The target is a protein annotated as an iron-only hydrogenase system regulator, from an unclassified member of the bacterial order Eubacteriales. The sequence shown may be only one domain of it.

Target sequence: MQKMIIAVKLNERKENSAKFQEVISNYGDIIKFRVGISGEEQKGLIMLCAEAENKVINNLTDDLKLINELSMNIMEAPV

The binder is a nanobody, a single antibody domain that reaches its target mainly through three loops, CDR1, CDR2 and CDR3. It is the first baseline, the design each edit is compared with until a better one replaces it.

Starting nanobody: QVQLQESGGGLVQAGGSLRLSCAASGNISSLNIVGWYRQAPGKEREFVAAIIGESLTSYADSVKGRFTISRDNAKNTVYLQMNSLKPEDTAVYYCASNGGDYWGQGTQVTVSS

Modelled complex:
Amino acid sequence: MQKMIIAVKLNERKENSAKFQEVISNYGDIIKFRVGISGEEQKGLIMLCAEAENKVINNLTDDLKLINELSMNIMEAPV
Amino acid sequence: QVQLQESGGGLVQAGGSLRLSCAASGNISSLNIVGWYRQAPGKEREFVAAIIGESLTSYADSVKGRFTISRDNAKNTVYLQMNSLKPEDTAVYYCASNGGDYWGQGTQVTVSS
């Protein structure tokens, strides 16, 4: 079991928001919360907290990488 | 339980075209995100194209403009149309669903010069 914080930056293309929503809909059971950050400096920044086995976390991040021009940082959550 | 089967590979001359198929059996809902990957001998497996949901698509830069991914939900099948093929496209092509939970066994594509 791993608890991970995943920071995702989407570009301003509307299709990428749709792609993001479609991807995370497959992982609702492991996403503990999702926080969007709005503001001119942080447009398109979303924070996810996911809790699952490493394989499932990797499946989620691999699916997110299918989104063009998506930036992602991932870290283990402090215990 | 979903099983994936690739088909449509073969030998083709450079500049030619092939269409790969990824057919699924079992639960259709697990094909919501389907990706095509390829692996050439001595190289790491690399991303080629993905379809996300009904019609949202992504492509690797190396294939953009030459390859087109599509789905036919009635046939529970995802297609990869490969045009303007190059020798560097030679690889085993795999389809995978849901971040790699389900993988096919691969189909060989060989592009001769």

Both chains are numbered sequentially as shown. The site on the target is mostly helical, with a short loop at I67 and N68. It mixes characters: A18, V23, L66 and I67 offer nonpolar surface, K19 and K55 carry positive charge, E15, E22, D62 and D63 carry negative charge, and S25, N26, N59 and N68 are polar. Every structure here, and every gain, loss or tie, is a computed estimate, not a laboratory measurement.

Round one turns to CDR2, where the binder's A50 rests against the target's L66. What happens with A50P, which swaps a small side chain for a rigid ring?

Prediction: A50P is predicted to weaken binding, so the baseline stays. The small nonpolar contact with L66 cannot be traced in the variant, because its modelled complex is not reliable enough to read. A likely reason is that proline restricts the backbone in a way alanine does not.

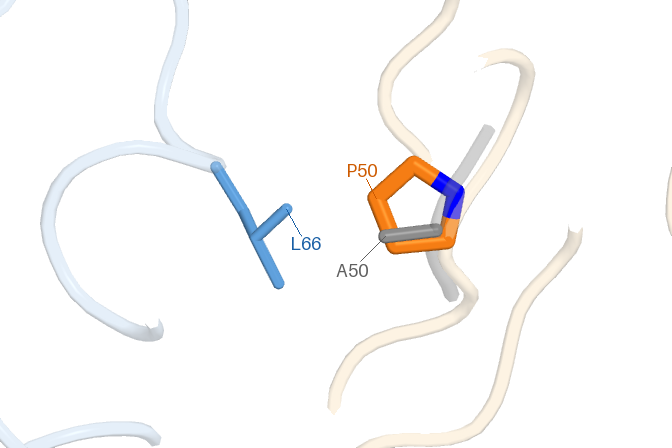
Close-up of A50P beside the target's L66, with the old side chain in gray, the new one in orange and the target residue in blue. In every panel, a dashed line is a polar contact in that particular model; the text goes by what most predictions agree on, which may be fewer bonds.

In CDR3, the binder's N98 makes only slight contact with the target's Y27, N59 and D63. How does N98L, a polar side chain traded for a nonpolar one, compare?

Prediction: N98L ranks lower, and the baseline is unchanged. The original contacts are light, and the model gives no dependable placement for the leucine. Perhaps a side chain that cannot hydrogen-bond is a poor match for polar N59 and charged D63.

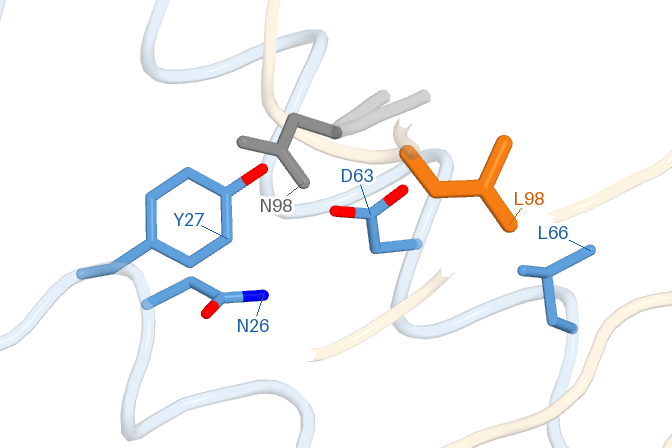
Close-up of N98L, with the target's N26, Y27, D63 and L66 drawn.

The next round moves to CDR1, where the binder's I33 sits against V23 and D63 of the target. Does I33L, a change between two nonpolar side chains of the same size, matter?

Prediction: I33L underperforms in silico, and I33 is kept. The isoleucine's contacts with V23 and D63 have no trustworthy counterpart in the variant. Since size and polarity hardly change, the inference is that the shape of the side chain counts here.

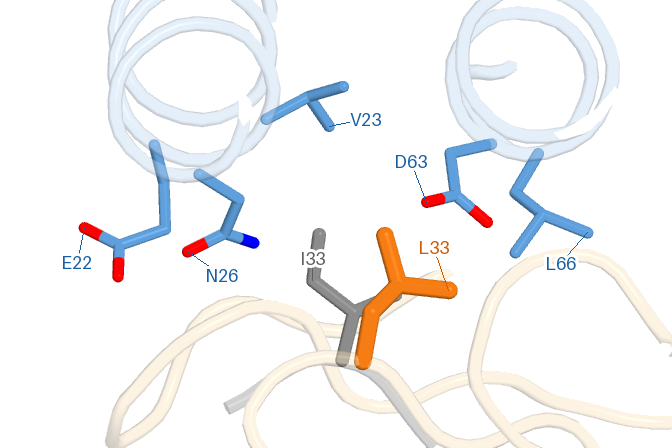
Close-up of I33L, with the target's E22, V23, N26, D63 and L66 drawn.

At the CDR3 end of the interface, the binder's D101 forms a salt bridge with the target's K55 and a hydrogen bond to N59. What does D101N do, keeping the size but removing the charge?

Prediction: D101N is expected to be roughly neutral for affinity, and the baseline stays. The salt bridge to K55 disappears, while the hydrogen bond to N59 remains. That surviving bond may help to offset the lost charge pairing.

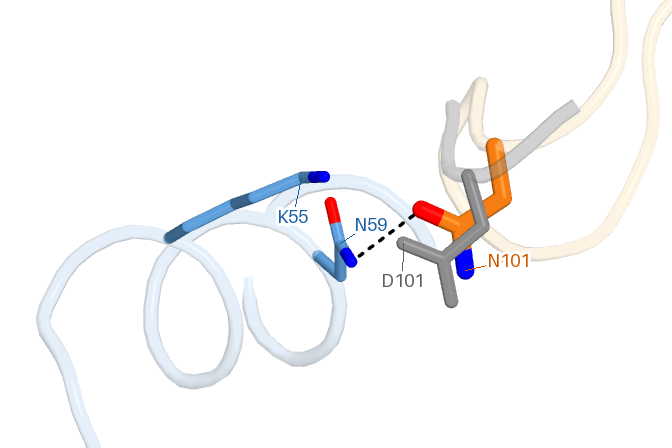
Close-up of D101N, with the target's K55 and N59 drawn.

Back at position 33, the baseline isoleucine still faces the target's V23 and D63. How does I33Y fare, with a larger aromatic side chain that also carries a hydroxyl?

Prediction: I33Y is predicted to be strongly harmful, a large drop, and isoleucine remains. The variant has no dependable modelled interface, so its new contacts cannot be listed. Tyrosine's extra bulk is a plausible cause, in a spot where the contacts are made by a compact nonpolar side chain.

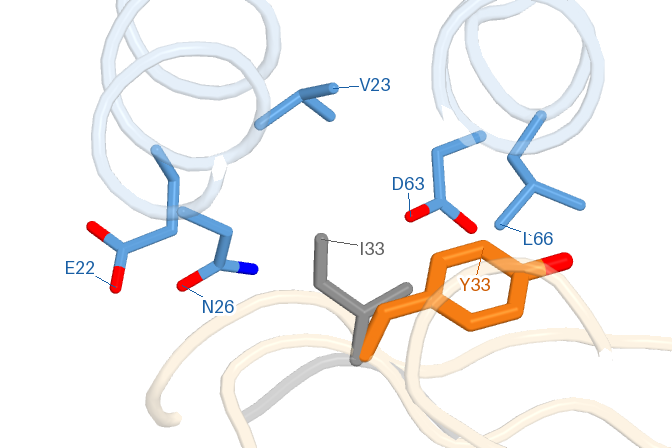
Close-up of I33Y, the variant laid onto the earlier design's pose, with the target's E22, V23, N26, D63 and L66 drawn.

The binder's L56, in CDR2, lies against the target's A18 and K19. What is the effect of L56Y, another step from an aliphatic side chain to a bulkier aromatic one?

Prediction: L56Y ranks far lower, and the baseline keeps its leucine. The contacts with A18 and K19 are not recovered in any arrangement the model trusts. Size may be the problem again, though polarity changes too and this edit cannot separate the two.

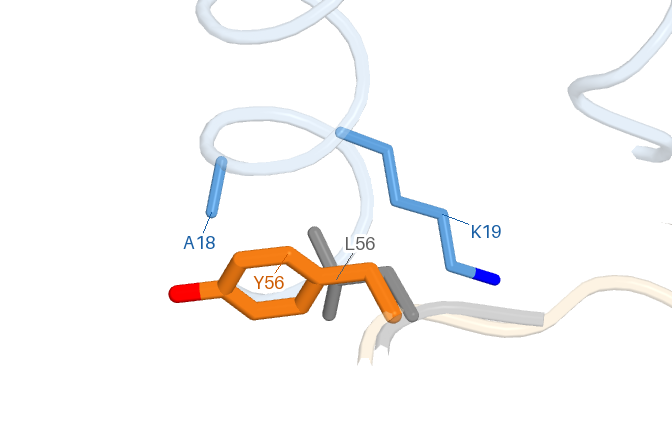
Close-up of L56Y, with the target's A18 and K19 drawn.

One position earlier, the binder's S55 has no lasting contact with the target. What follows from S55G, which removes the side chain altogether?

Prediction: S55G is predicted to be harmless, a tie that leaves the baseline in place. Position 55 touches nothing steadily before or after. Elsewhere, the binder's N32 loses its contact with the target's E22, yet the ranking barely moves; the contacts do not show what compensates.

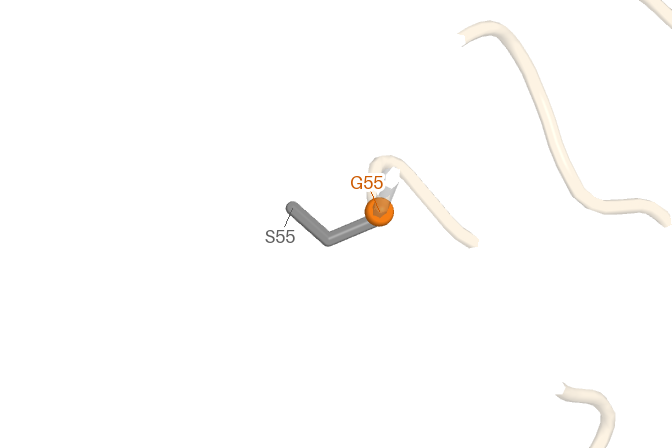
Close-up of S55G, where no target residue is close enough to be drawn.

Also in CDR2, the binder's T57 uses its backbone to hydrogen-bond with the target's K19. Does T57Q, with a longer polar side chain, alter the picture?

Prediction: T57Q performs on a par with the baseline in silico, which therefore stays. The backbone hydrogen bond to K19 is present in both. Because that bond does not come from the side chain, it is reasonable that this exchange is tolerated.

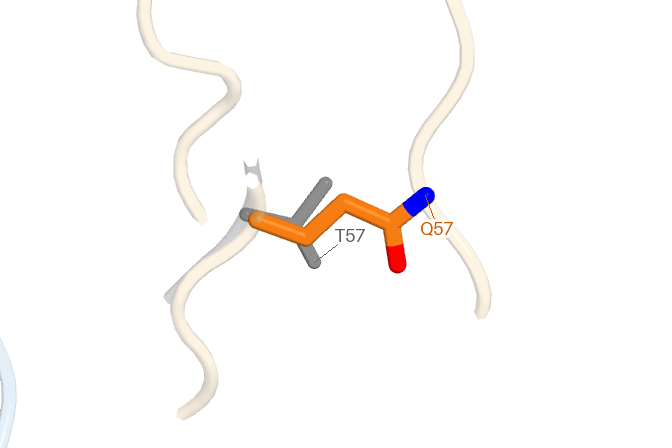
Close-up of T57Q, where no target residue is close enough to be drawn.

Position 101 returns, with the binder's D101 again bridging to the target's K55 and bonding to N59. How does D101Q compare, being both uncharged and longer?

Prediction: D101Q is expected to leave affinity about where it was, so D101 is retained. The salt bridge and the hydrogen bond both go, leaving a faint touch on N59. Meanwhile the binder's N32 gives up its contact with E22 and gains a hydrogen bond to N26, which may make up part of the loss.

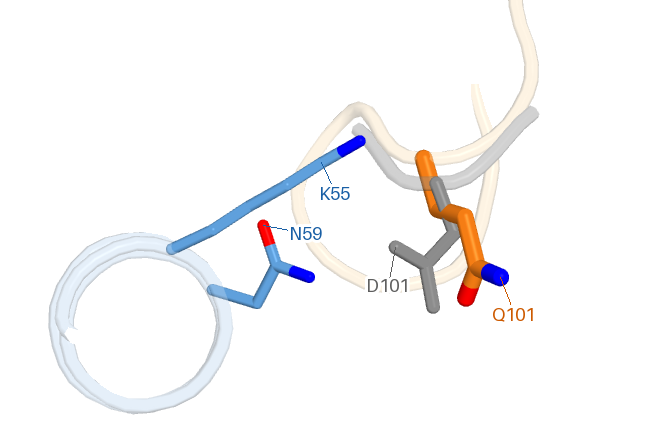
Close-up of D101Q, with the target's K55 and N59 drawn.

A sharper test of charge is D101R, which places a positive side chain near the target's positive K55. Where does it land against the same baseline?

Prediction: D101R ranks about level, and the baseline does not move. As with glutamine, only a slight contact with N59 is left, and N32 exchanges its contact with E22 for a hydrogen bond to N26. Like charges should repel, so a tie is surprising, and the listed contacts do not fully explain it.

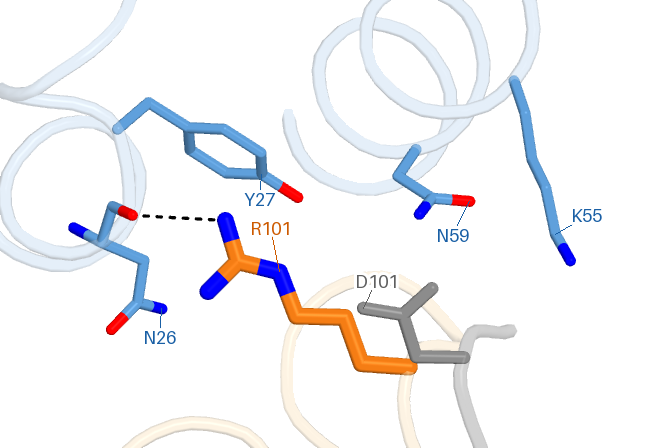
Close-up of D101R, with the target's N26, Y27, K55 and N59 drawn.

In CDR2, the side chain of the binder's S58 hydrogen-bonds to the backbone of the target's L66, and the residue also bonds to N68. What comes of S58V, similar in size but nonpolar?

Prediction: S58V is predicted to be harmful, and serine stays in the baseline. No reliable interface is modelled for the variant. Valine's side chain cannot form hydrogen bonds, which is the simplest explanation for the decline.

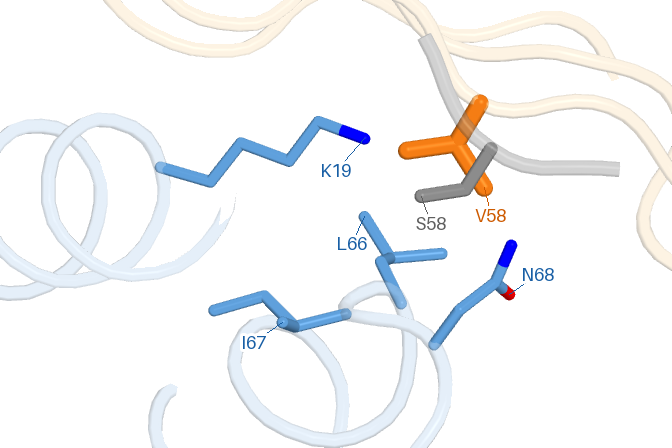
Close-up of S58V, with the target's K19, L66, I67 and N68 drawn.

The binder's I52, near the middle of CDR2, rests on the target's K19 and E22. What does I52F bring, replacing a branched aliphatic side chain with a flat aromatic ring?

Prediction: I52F is predicted to strengthen binding and becomes the new baseline. F52 keeps K19 and E22 and adds V23, L66 and I67, so its larger nonpolar surface probably accounts for some of the gain. The binder's N32 also shifts, losing its contact with E22 but forming hydrogen bonds to S25 and N26.

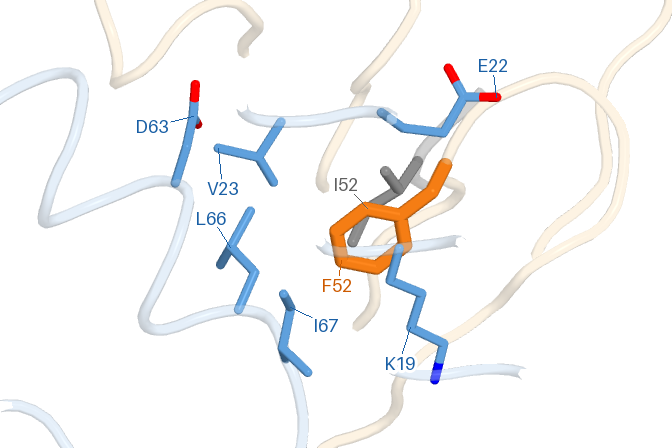
Close-up of I52F, with the target's K19, E22, V23, D63, L66 and I67 drawn.

With F52 in place, attention passes to CDR3, where the backbone of the binder's G99 hydrogen-bonds to the target's D63. What changes with G99A, which adds a single methyl group?

Prediction: G99A outperforms the baseline in silico and replaces it. The backbone bond to D63 is lost, but A99 now rests on N26 and Y27. Next door, N98 gains a backbone hydrogen bond to N59 and another hydrogen bond to D63, while N32 loses its bond to N26 and D101 its bond to N59. The added nonpolar contact may contribute to the improvement.

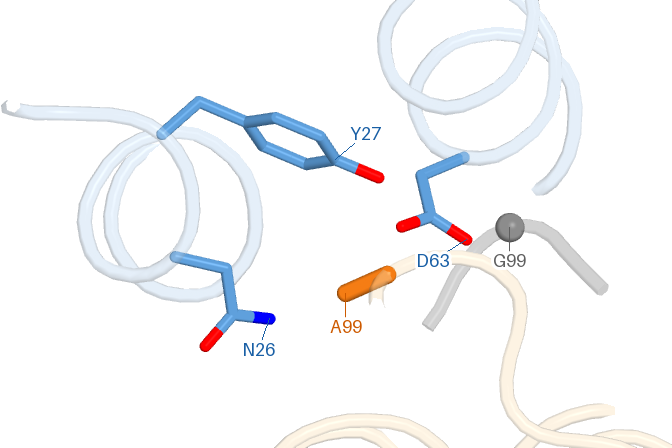
Close-up of G99A, the old binder laid onto the new pose, with the target's N26, Y27 and D63 drawn.

The same position can be taken further, from the new baseline's alanine to a larger nonpolar side chain. How does A99L compare?

Prediction: A99L is expected to enhance affinity again, and it is carried forward. L99 meets the same two target residues, N26 and Y27, as alanine did. Its greater nonpolar surface could make more of them, although the contact list alone does not prove it. The binder's N32 trades its hydrogen bond to S25 for one to N26.

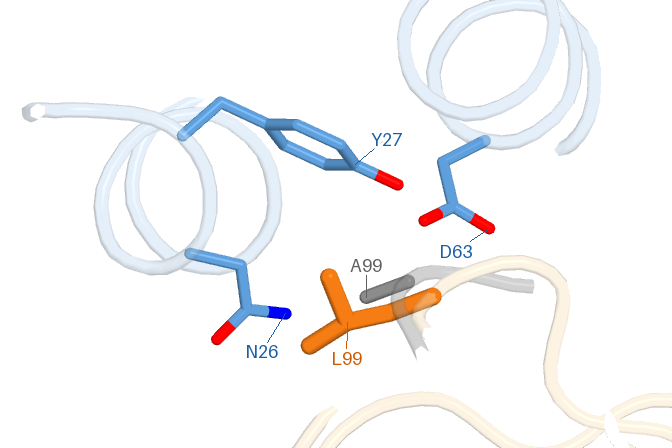
Close-up of A99L, with the target's N26, Y27 and D63 drawn.

On this updated baseline, the binder's D101 both lies against the target's K55 and forms a salt bridge with it. What happens with D101G, which leaves no side chain there?

Prediction: D101G ranks lower, so D101 stays. Glycine has no steady contact with the target. The binder also loses the backbone bond from N98 to N59 and the contact between L99 and Y27, while N32 gains a hydrogen bond to S25. Losing the whole side chain, and not just its charge, may be what hurts.

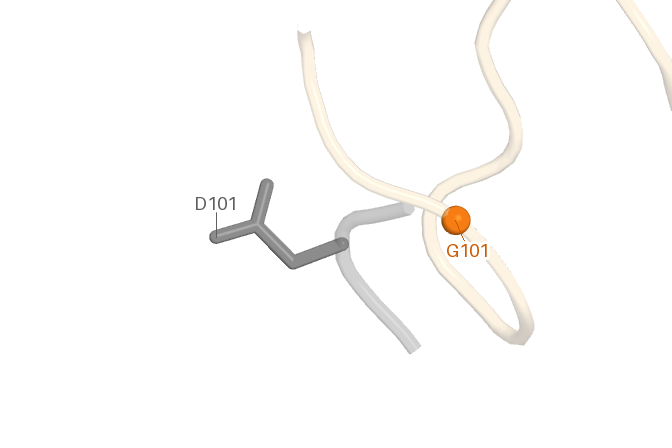
Close-up of D101G, the old binder laid onto the new pose, where no target residue is close enough to be drawn.

Position 57 comes up once more, its backbone still bonded to the target's K19. Does T57F, a large aromatic side chain, make a difference?

Prediction: T57F is predicted to be neutral, and threonine remains in the baseline. The backbone hydrogen bond to K19 persists, and the binder's I33 picks up a contact with E22. As with glutamine, the likely reading is that the side chain at 57 has little influence.

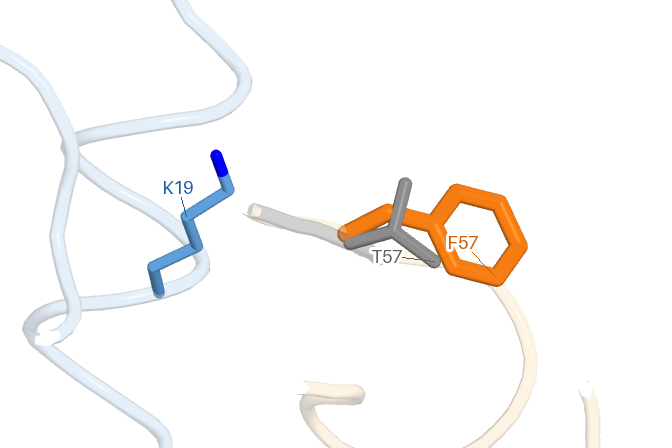
Close-up of T57F, with the target's K19 drawn.

The best design overall is therefore the baseline carrying F52 and L99, which is predicted to rank far above the starting nanobody.

Final nanobody: QVQLQESGGGLVQAGGSLRLSCAASGNISSLNIVGWYRQAPGKEREFVAAIFGESLTSYADSVKGRFTISRDNAKNTVYLQMNSLKPEDTAVYYCASNLGDYWGQGTQVTVSS

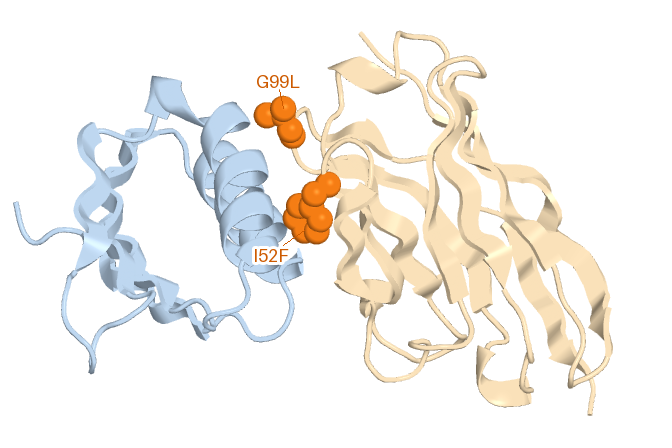
The whole final complex, with the target in pale blue, the binder in pale orange and the side chains that differ from the start shown as orange spheres.

What does this target want from a binder? The predictions favor a broad nonpolar side chain at 52, where phenylalanine spans K19, E22, V23, L66 and I67, and a nonpolar one at 99, where alanine improves on glycine and leucine on alanine beside N26 and Y27. They also favor keeping isoleucine at 33, leucine at 56 and the small alanine at 50; the bulkier aromatic tried at 33 and at 56 is the costliest kind of change seen.

Polar partners matter too. Serine at 58 serves L66's backbone, K19 and N68 in the final model, and asparagine at 98 serves N59 and D63, so nonpolar replacements there are best avoided. At 101, aspartate pairs with K55, but the evidence is mixed: asparagine, glutamine and arginine tie on the starting design, while glycine loses ground on the later one. Keeping a side chain there looks safer than removing it. Positions 55 and 57 appear tolerant of the edits tried, with 57 contributing through its backbone. Whether the final nanobody truly binds remains unknown until it is tested.